Antibody Fv design against the PX domain of zebrafish sorting nexin-30

The target is the PX domain of sorting nexin-30 from Danio rerio. Its site combines an acidic loop with a neighbouring helical surface of mixed polar and hydrophobic character.

Target sequence: RDLFVTVDDPKKHVSTMETYITYRVCTKTTRTEFDLPEYSVRRRYQDFDWLRIKLEDSQPTHLIPPLPEKFVMKGVVDRFSEEFVETRRKALDKFLKRVADHPVLSFNEHFNAFLSAKDLNK

Starting Fv: VH: EVQLVESGAEVKKPGSSVKVSCKASGGSFDDYRISWVRQAPGQGLEWMGRILPALGATRYAQKFQGRVTITADESTSTAYMELSSLRSEDTAVYYCARSNALLFFGRLEYWGQGTTVTVSS VL: QSALTQPASVSGSLGQSVTISCTGTSSDLGIYIYYSWYQQHPGKAPNLMIYDTNRASGVSNRFSGSKSGNTASLTISGLQAEDEADYYCSSLASKIGYVFGGGTKLTVL

Here is the predicted structure of the unmutated complex.
Amino acid sequence: RDLFVTVDDPKKHVSTMETYITYRVCTKTTRTEFDLPEYSVRRRYQDFDWLRIKLEDSQPTHLIPPLPEKFVMKGVVDRFSEEFVETRRKALDKFLKRVADHPVLSFNEHFNAFLSAKDLNK
Amino acid sequence: EVQLVESGAEVKKPGSSVKVSCKASGGSFDDYRISWVRQAPGQGLEWMGRILPALGATRYAQKFQGRVTITADESTSTAYMELSSLRSEDTAVYYCARSNALLFFGRLEYWGQGTTVTVSS
Amino acid sequence: QSALTQPASVSGSLGQSVTISCTGTSSDLGIYIYYSWYQQHPGKAPNLMIYDTNRASGVSNRFSGSKSGNTASLTISGLQAEDEADYYCSSLASKIGYVFGGGTKLTVL
Repeated sequence: RDLFVTVDDPKKHVSTMETYITYRVCTKTTRTEFDLPEYSVRRRYQDFDWLRIKLEDSQPTHLIPPLPEKFVMKGVVDRFSEEFVETRRKALDKFLKRVADHPVLSFNEHFNAFLSAKDLNK
Repeated sequence: EVQLVESGAEVKKPGSSVKVSCKASGGSFDDYRISWVRQAPGQGLEWMGRILPALGATRYAQKFQGRVTITADESTSTAYMELSSLRSEDTAVYYCARSNALLFFGRLEYWGQGTTVTVSS
Repeated sequence: QSALTQPASVSGSLGQSVTISCTGTSSDLGIYIYYSWYQQHPGKAPNLMIYDTNRASGVSNRFSGSKSGNTASLTISGLQAEDEADYYCSSLASKIGYVFGGGTKLTVL
């Protein structure tokens, strides 16, 4: 196995404009399409959703691993509760590991950028 | 708009070293990887290695490991390739080439004009 | 030997189509990904034509790329005299890094 990923260390960010959670995404790899043997980046839920969409667009005939439900029903879920955040972290970790283990999706260039880029907005 | 300009031709003796420069213009140097590719007379293309200047991260082809050093100077947007212990079979045209740092398809979109290095006694 | 195998030469007549193949030759080098194609005229730097299955900017729609398994193919339709050149495929072999094929000389008859 030449690619390992983890999703851990949720952190809450509060500003006057928004409140959101980021997760630490750590990667260890021997694959040569990566520039470094290890990466640590922070990502939020919408970044994982960006990746899912890019994988669906590039691999329309492959089953893309599901993300956890974004929320939201009635809008009454406390999405900052410790229980919600940990449940989501586990599901995001599972999603990313399923992509990393996939014989085609794990080589996708958007997945590479998700794991390695400092800023996905570029 | 995007340009890669390499240093001039070199004539070297066996056992010496050569350092070729590649000045990039157009866009931020942090947005690119720079690869070095050589081509001996009448032969094919041979990838030597690359640098991601934003991280200072390098990868070298195994054939050149230990003889090649690739560096970059972000302040001048210039990459360098130094090849040591030169032999006659190192006679070649040396190209620098650029790829996107974020989305790397292994595509070398822009190429320098090439630097001829001749190694002869 | 090259980690990517191309035929040494191919030929075709004006207006015809030709296909150049590029095959990863050893699974011990990992998976071959990000196949690309470069055109090189004598005395000039290589020019990117195809990356994966996409045409590079400014490249005629007469050039197309495809992939099946470990084999990428470059197809040039409606051959013109200026298509006479050397063509190199490249790939990233996940265990060893970036590699080029040995090149294919295209002769237009």

Binder residues carry HC (heavy chain) or LC (light chain), and unprefixed residues belong to the target. Numbering runs sequentially along each chain. Every structure and outcome here reflects a computed picture of the interface, and none comes from an experiment.

In the starting model, HC Arg33 and HC Arg50 form salt bridges with Asp35 in the loop, while CDR-L3 hydrogen bonds to Thr32. CDR-H3 and CDR-L1 cover the helical surface around Phe107, Glu109 and Ala113. Each mutant is made from, and compared with, the working design, meaning the best so far.

1. HC Arg50→Asn / HC Leu103→His / LC Lys95→Asn is predicted to diminish binding greatly, and the starting Fv remains the working design. The mutant cannot be placed reliably on the target, so its contacts are unknown. HC Arg50 originally pairs with Asp35 and bonds to the Thr32 backbone, a role that a short, neutral asparagine is unlikely to fill. That is a plausible cause, but the mutant also replaces the leucine lying against Glu109 and His110 and a lysine at the edge of Thr32.

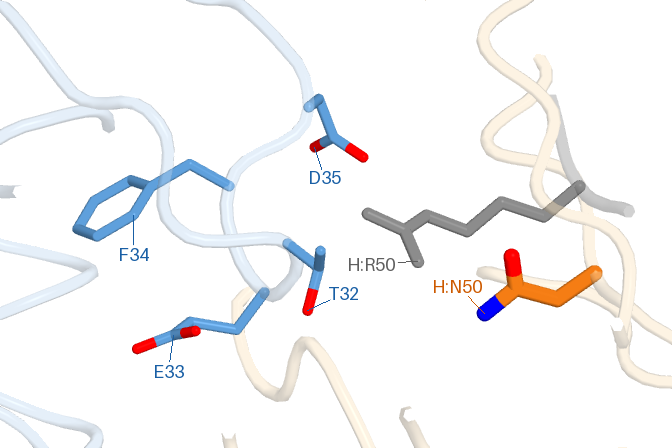
HC Arg50→Asn near target Thr32, Glu33, Phe34 and Asp35, with the old side chain gray, the new one orange and target residues blue. Only one of the repeated predictions is pictured each time, with dashes for its possible hydrogen bonds; the discussion ignores those that don't recur across predictions.

2. HC Arg33→Lys / HC Ala57→Asn / LC Ser94→Gln is predicted to destabilize the complex severely and is dropped. HC Lys33 preserves the Asp35 salt bridge, while HC Asn57 keeps Leu36 but leaves Asp35. LC Gln94 hydrogen bonds to Thr32 and Glu33, yet loses the serine's backbone-to-backbone bond with Thr32. Larger side chains may fit poorly so close to the loop, although no single replacement can be blamed.

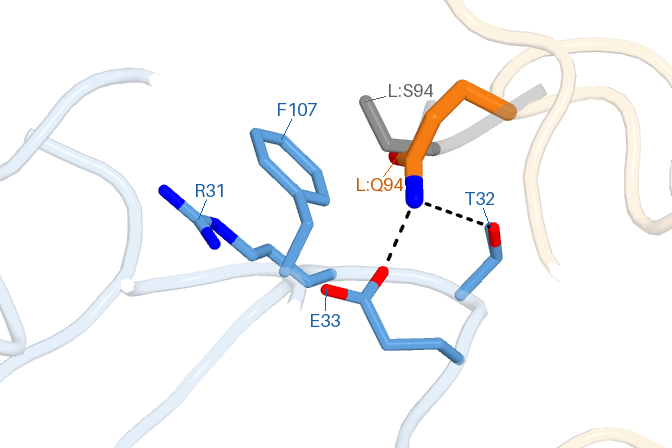
LC Ser94→Gln with target Arg31, Thr32, Glu33 and Phe107.

3. HC Leu52→Asn is predicted to boost binding and enters the working design. In CDR-H2, the leucine only rests against Asp35, whereas asparagine keeps that contact and adds a hydrogen bond. An amide donor probably suits the carboxylate better than a hydrocarbon does. The gain comes despite loss of the salt bridge between HC Asp31 and Lys122.

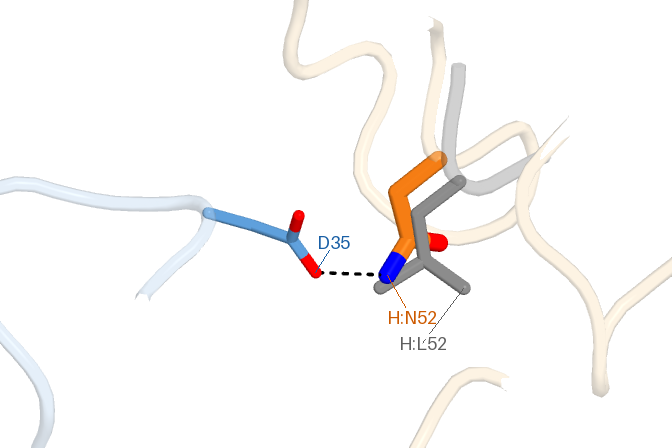
HC Leu52→Asn beside target Asp35.

4. With HC Leu103→Tyr / LC Ile33→Leu, predicted binding is essentially unchanged, and the working design stands. The tyrosine extends this CDR-H3 position from Glu109 to His110 and Ala113. Meanwhile LC Leu33 keeps Phe107 but gives up Glu33, and LC Ser94 parts from Phe107. The gains and losses may cancel, or each may matter little.

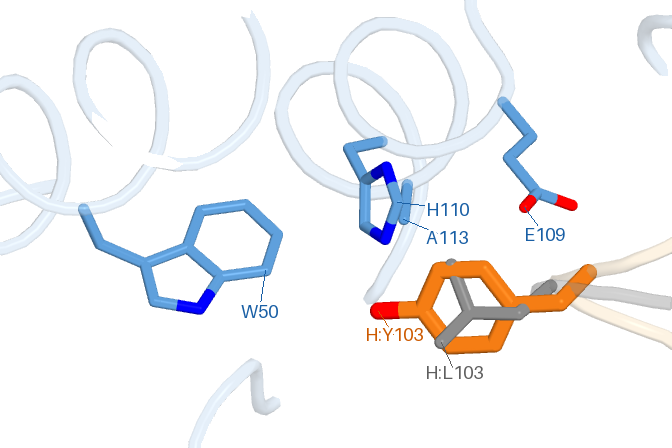
HC Leu103→Tyr with target Trp50, Glu109, His110 and Ala113.

5. HC Leu102→Ile / LC Ile31→Val / LC Gly97→Leu leaves predicted stability about level and is not kept. HC Ile102 reaches Ala113 as well as Ala117, LC Val31 still meets Phe107, and LC Leu97 settles against Thr32. Elsewhere the salt bridge to Lys122 returns, but some packing along the acidic loop disappears. The added hydrophobic contact seems to bring no net benefit.

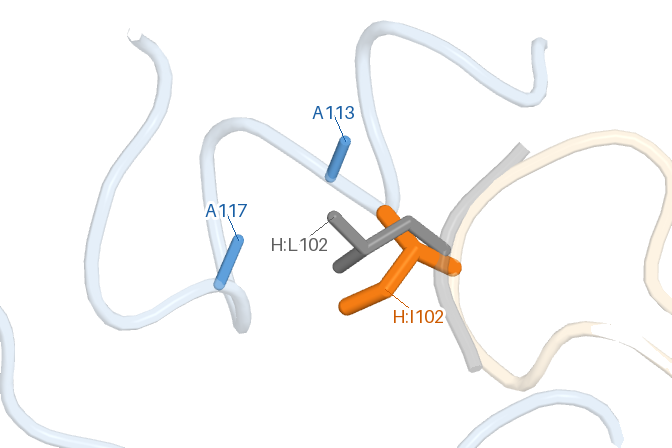
HC Leu102→Ile beside target Ala113 and Ala117.

6. HC Leu103→Tyr alone has no appreciable effect on predicted binding, so the working design retains leucine. The ring again spans Glu109, His110 and Ala113, while LC Ile33 loses touch with Glu33. Wider coverage of the helix is apparently not enough by itself.

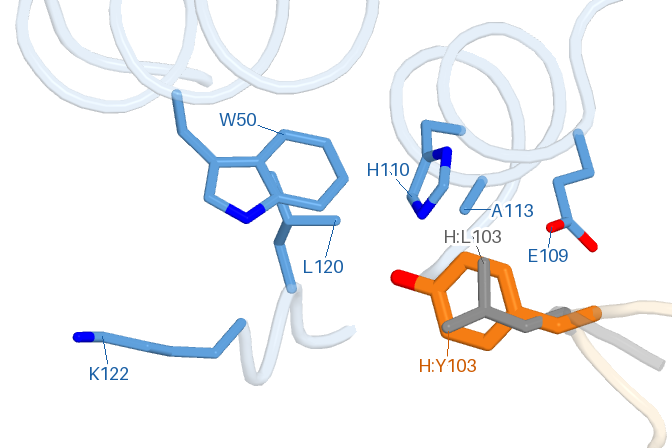
HC Leu103→Tyr among target Trp50, Glu109, His110, Ala113, Leu120 and Lys122.

7. HC Phe105→Pro / LC Ile31→Ala / LC Ile96→Thr is predicted neither to stabilize nor to destabilize the complex noticeably, and is set aside. Proline gives up the phenylalanine's contacts with Glu33 and Glu109 and only grazes Asn112. LC Ala31 loses Phe107, and LC Thr96 has no lasting partner. New contacts, including HC Leu102 with Ser116 and LC Leu29 with Pro103, may compensate. The ring at HC position 105 appears dispensable in this setting.

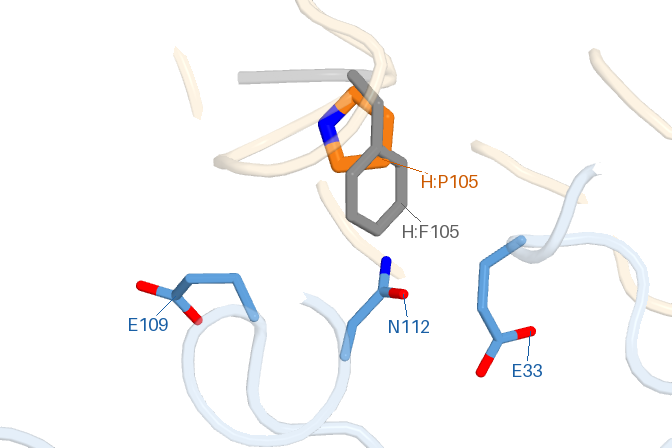
HC Phe105→Pro with target Glu33, Glu109 and Asn112.

8. LC Tyr34→Arg / LC Gly97→Leu is predicted, with some doubt, to diminish binding and is not adopted. The CDR-L1 arginine keeps the hydrogen bond to the Phe107 backbone, but loses the ring's packing against Glu109 and forms no salt bridge in return. LC Leu97 meets Thr32, and the binding pose shifts, with HC Leu103 leaving Glu109 for Glu33, Phe34 and Asn112. Because mutant 5 tolerates LC Leu97, the arginine is the likelier cause.

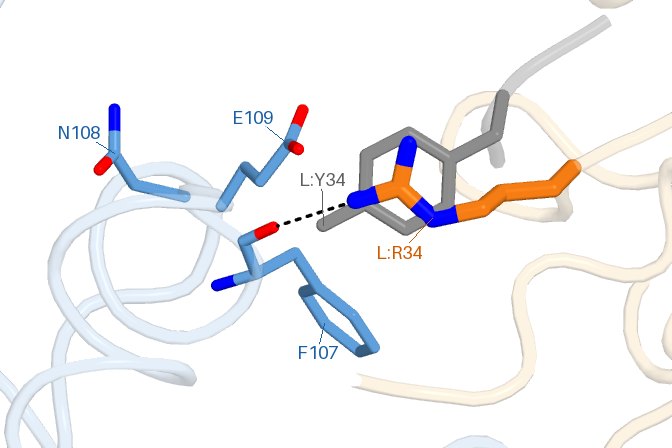
LC Tyr34→Arg near target Phe107, Asn108 and Glu109.

9. HC Leu103→Tyr / LC Ile31→Val is predicted to stabilize the complex, and both replacements are carried forward. The tyrosine covers Glu109, His110 and Ala113, the smaller valine maintains contact with Phe107, and HC Arg50 gains a hydrogen bond to the Phe34 backbone. Only the valine separates this mutant from mutant 6, yet it also appears in the neutral mutant 5. The benefit therefore seems to depend on the combination, perhaps because a trimmed CDR-L1 lets the tyrosine-bearing Fv seat better.

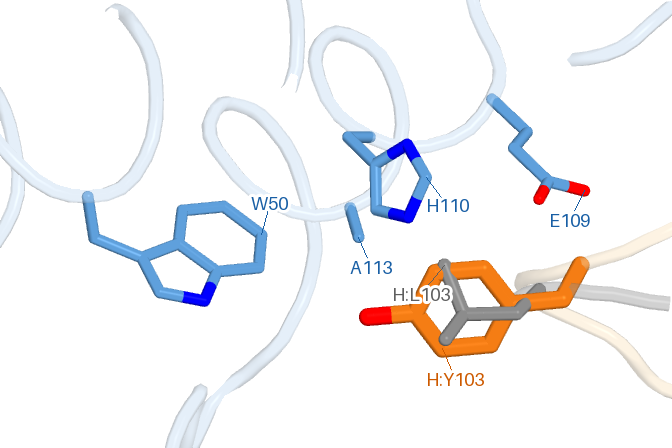
HC Leu103→Tyr alongside target Trp50, Glu109, His110 and Ala113.

10. LC Leu29→Ile / LC Ile96→Thr is predicted to diminish binding and is discarded. LC position 29 has no persistent target contact in either form, and LC position 96 loses only a glancing touch on Thr32. Farther away, HC Arg59 gains bonds to the loop backbone, but HC Arg50 loses Phe34, HC Leu102 loses Ala113 and HC Phe104 loses its backbone bond to Glu109. The local contacts do not explain the result, which may arise indirectly through CDR shape.

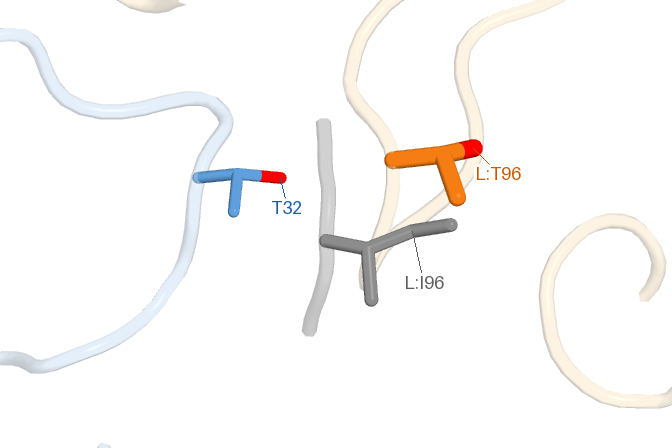
LC Ile96→Thr beside target Thr32.

11. HC Phe104→Gln / HC Leu108→Phe is predicted to destabilize the complex, leaving the working design as it is. HC Gln104 retains the backbone hydrogen bond to Glu109 but lacks the ring's packing there, and HC Arg50 again loses its Phe34 bond. HC position 108 makes no steady contact with the target before or after. Either the missing ring or extra bulk at the base of CDR-H3 could be responsible.

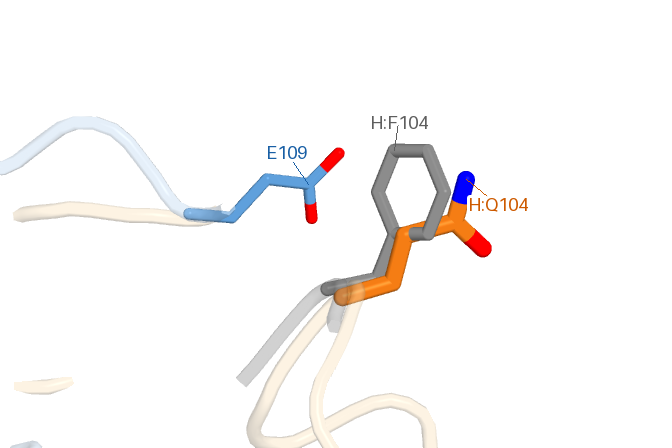
HC Phe104→Gln beside target Glu109.

12. HC Phe105→Leu / LC Tyr35→Val / LC Ala93→Asn is predicted to boost binding slightly and becomes the working design. HC Leu105 keeps Glu33 and releases Asn112. LC Asn93 bonds to Thr32 through its backbone just as alanine does, and neither residue at LC position 35 engages the target consistently. These contacts offer no clear reason for the small gain.

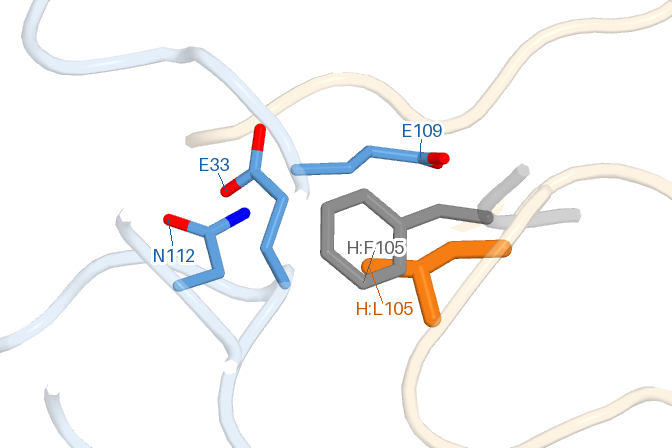
HC Phe105→Leu with target Glu33, Glu109 and Asn112.

13. For HC Leu105→Tyr / LC Lys95→Leu, predicted binding stays much the same, and neither replacement is kept. The tyrosine holds Glu33, adds Glu109 and hydrogen bonds to Asn112, while LC position 95 remains at the fringe of Thr32. Together with mutants 7 and 12, this suggests that extra contacts at HC position 105 count for little.

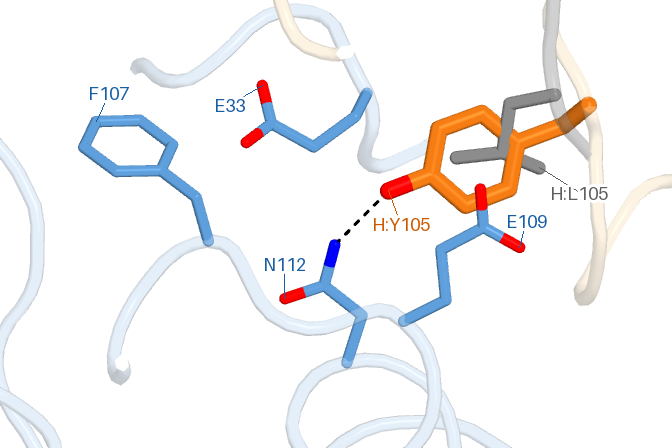
HC Leu105→Tyr with target Glu33, Phe107, Glu109 and Asn112.

14. HC Arg33→Tyr / HC Phe104→Arg is predicted to destabilize the complex greatly and is rejected. HC Tyr33 hydrogen bonds to Asp35, but the original salt bridge and the bond to the Glu33 backbone are gone. HC Arg104 makes its own salt bridge with Asp35 and reaches Tyr39 and Asn112, abandoning the backbone bond to Glu109. HC Tyr103 also loses Glu109, and HC Leu102 loses Ala117. Relocating the positive charge may pull CDR-H3 out of its place on the helix, though the two replacements cannot be judged separately.

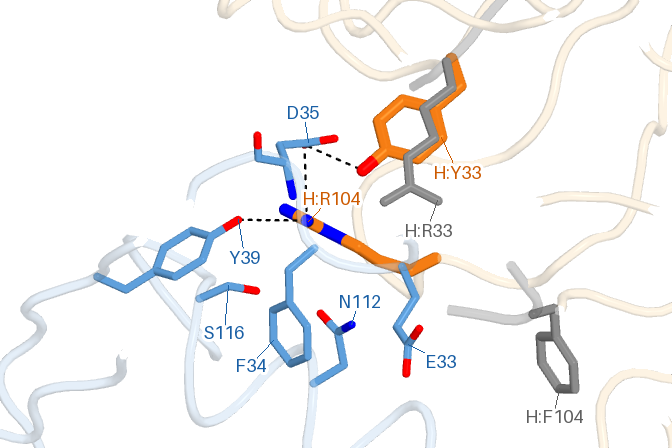
HC Arg33→Tyr / HC Phe104→Arg, with the old binder laid onto the new pose, near target Glu33, Asp35, Tyr39 and Asn112.

The best design overall is mutant 12, which has a confidently modelled interface and is predicted to bind far better than the starting Fv. It carries HC Leu52→Asn / HC Leu103→Tyr / HC Phe105→Leu / LC Ile31→Val / LC Tyr35→Val / LC Ala93→Asn.

Final Fv: VH: EVQLVESGAEVKKPGSSVKVSCKASGGSFDDYRISWVRQAPGQGLEWMGRINPALGATRYAQKFQGRVTITADESTSTAYMELSSLRSEDTAVYYCARSNALYFLGRLEYWGQGTTVTVSS VL: QSALTQPASVSGSLGQSVTISCTGTSSDLGVYIYVSWYQQHPGKAPNLMIYDTNRASGVSNRFSGSKSGNTASLTISGLQAEDEADYYCSSLNSKIGYVFGGGTKLTVL

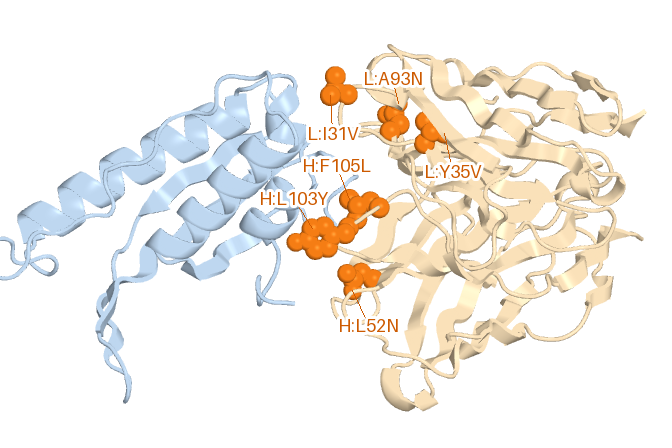
The whole final complex, with the target pale blue, the binder pale orange and side chains that differ from the start as orange spheres.

At the acidic loop, the predictions favor positive charge and hydrogen bond donors around Asp35: arginines at HC positions 33 and 50, and asparagine at HC position 52, the only replacement shown to help on its own. They also favor keeping small residues at HC position 57 and LC position 94, with the CDR-L3 backbone bonded to Thr32.

On the helical surface, they favor aromatic and aliphatic side chains: HC Tyr103 combined with the compact LC Val31, HC Leu102 over Ala113 and Ala117, and HC Phe104 and LC Tyr34 at Glu109. In the final model LC Val31 lies against Val104, while the unaltered LC Tyr32 bonds to Ser58 and covers Phe107. HC position 105 accepts varied side chains.

The predictions disfavor mutants that remove either arginine at Asp35, put a long polar residue at HC position 104 or, less certainly, place arginine at LC position 34, although each warning rests on combined replacements. They also suggest caution with CDR residues that hardly meet the target, since these may shape the loops that do.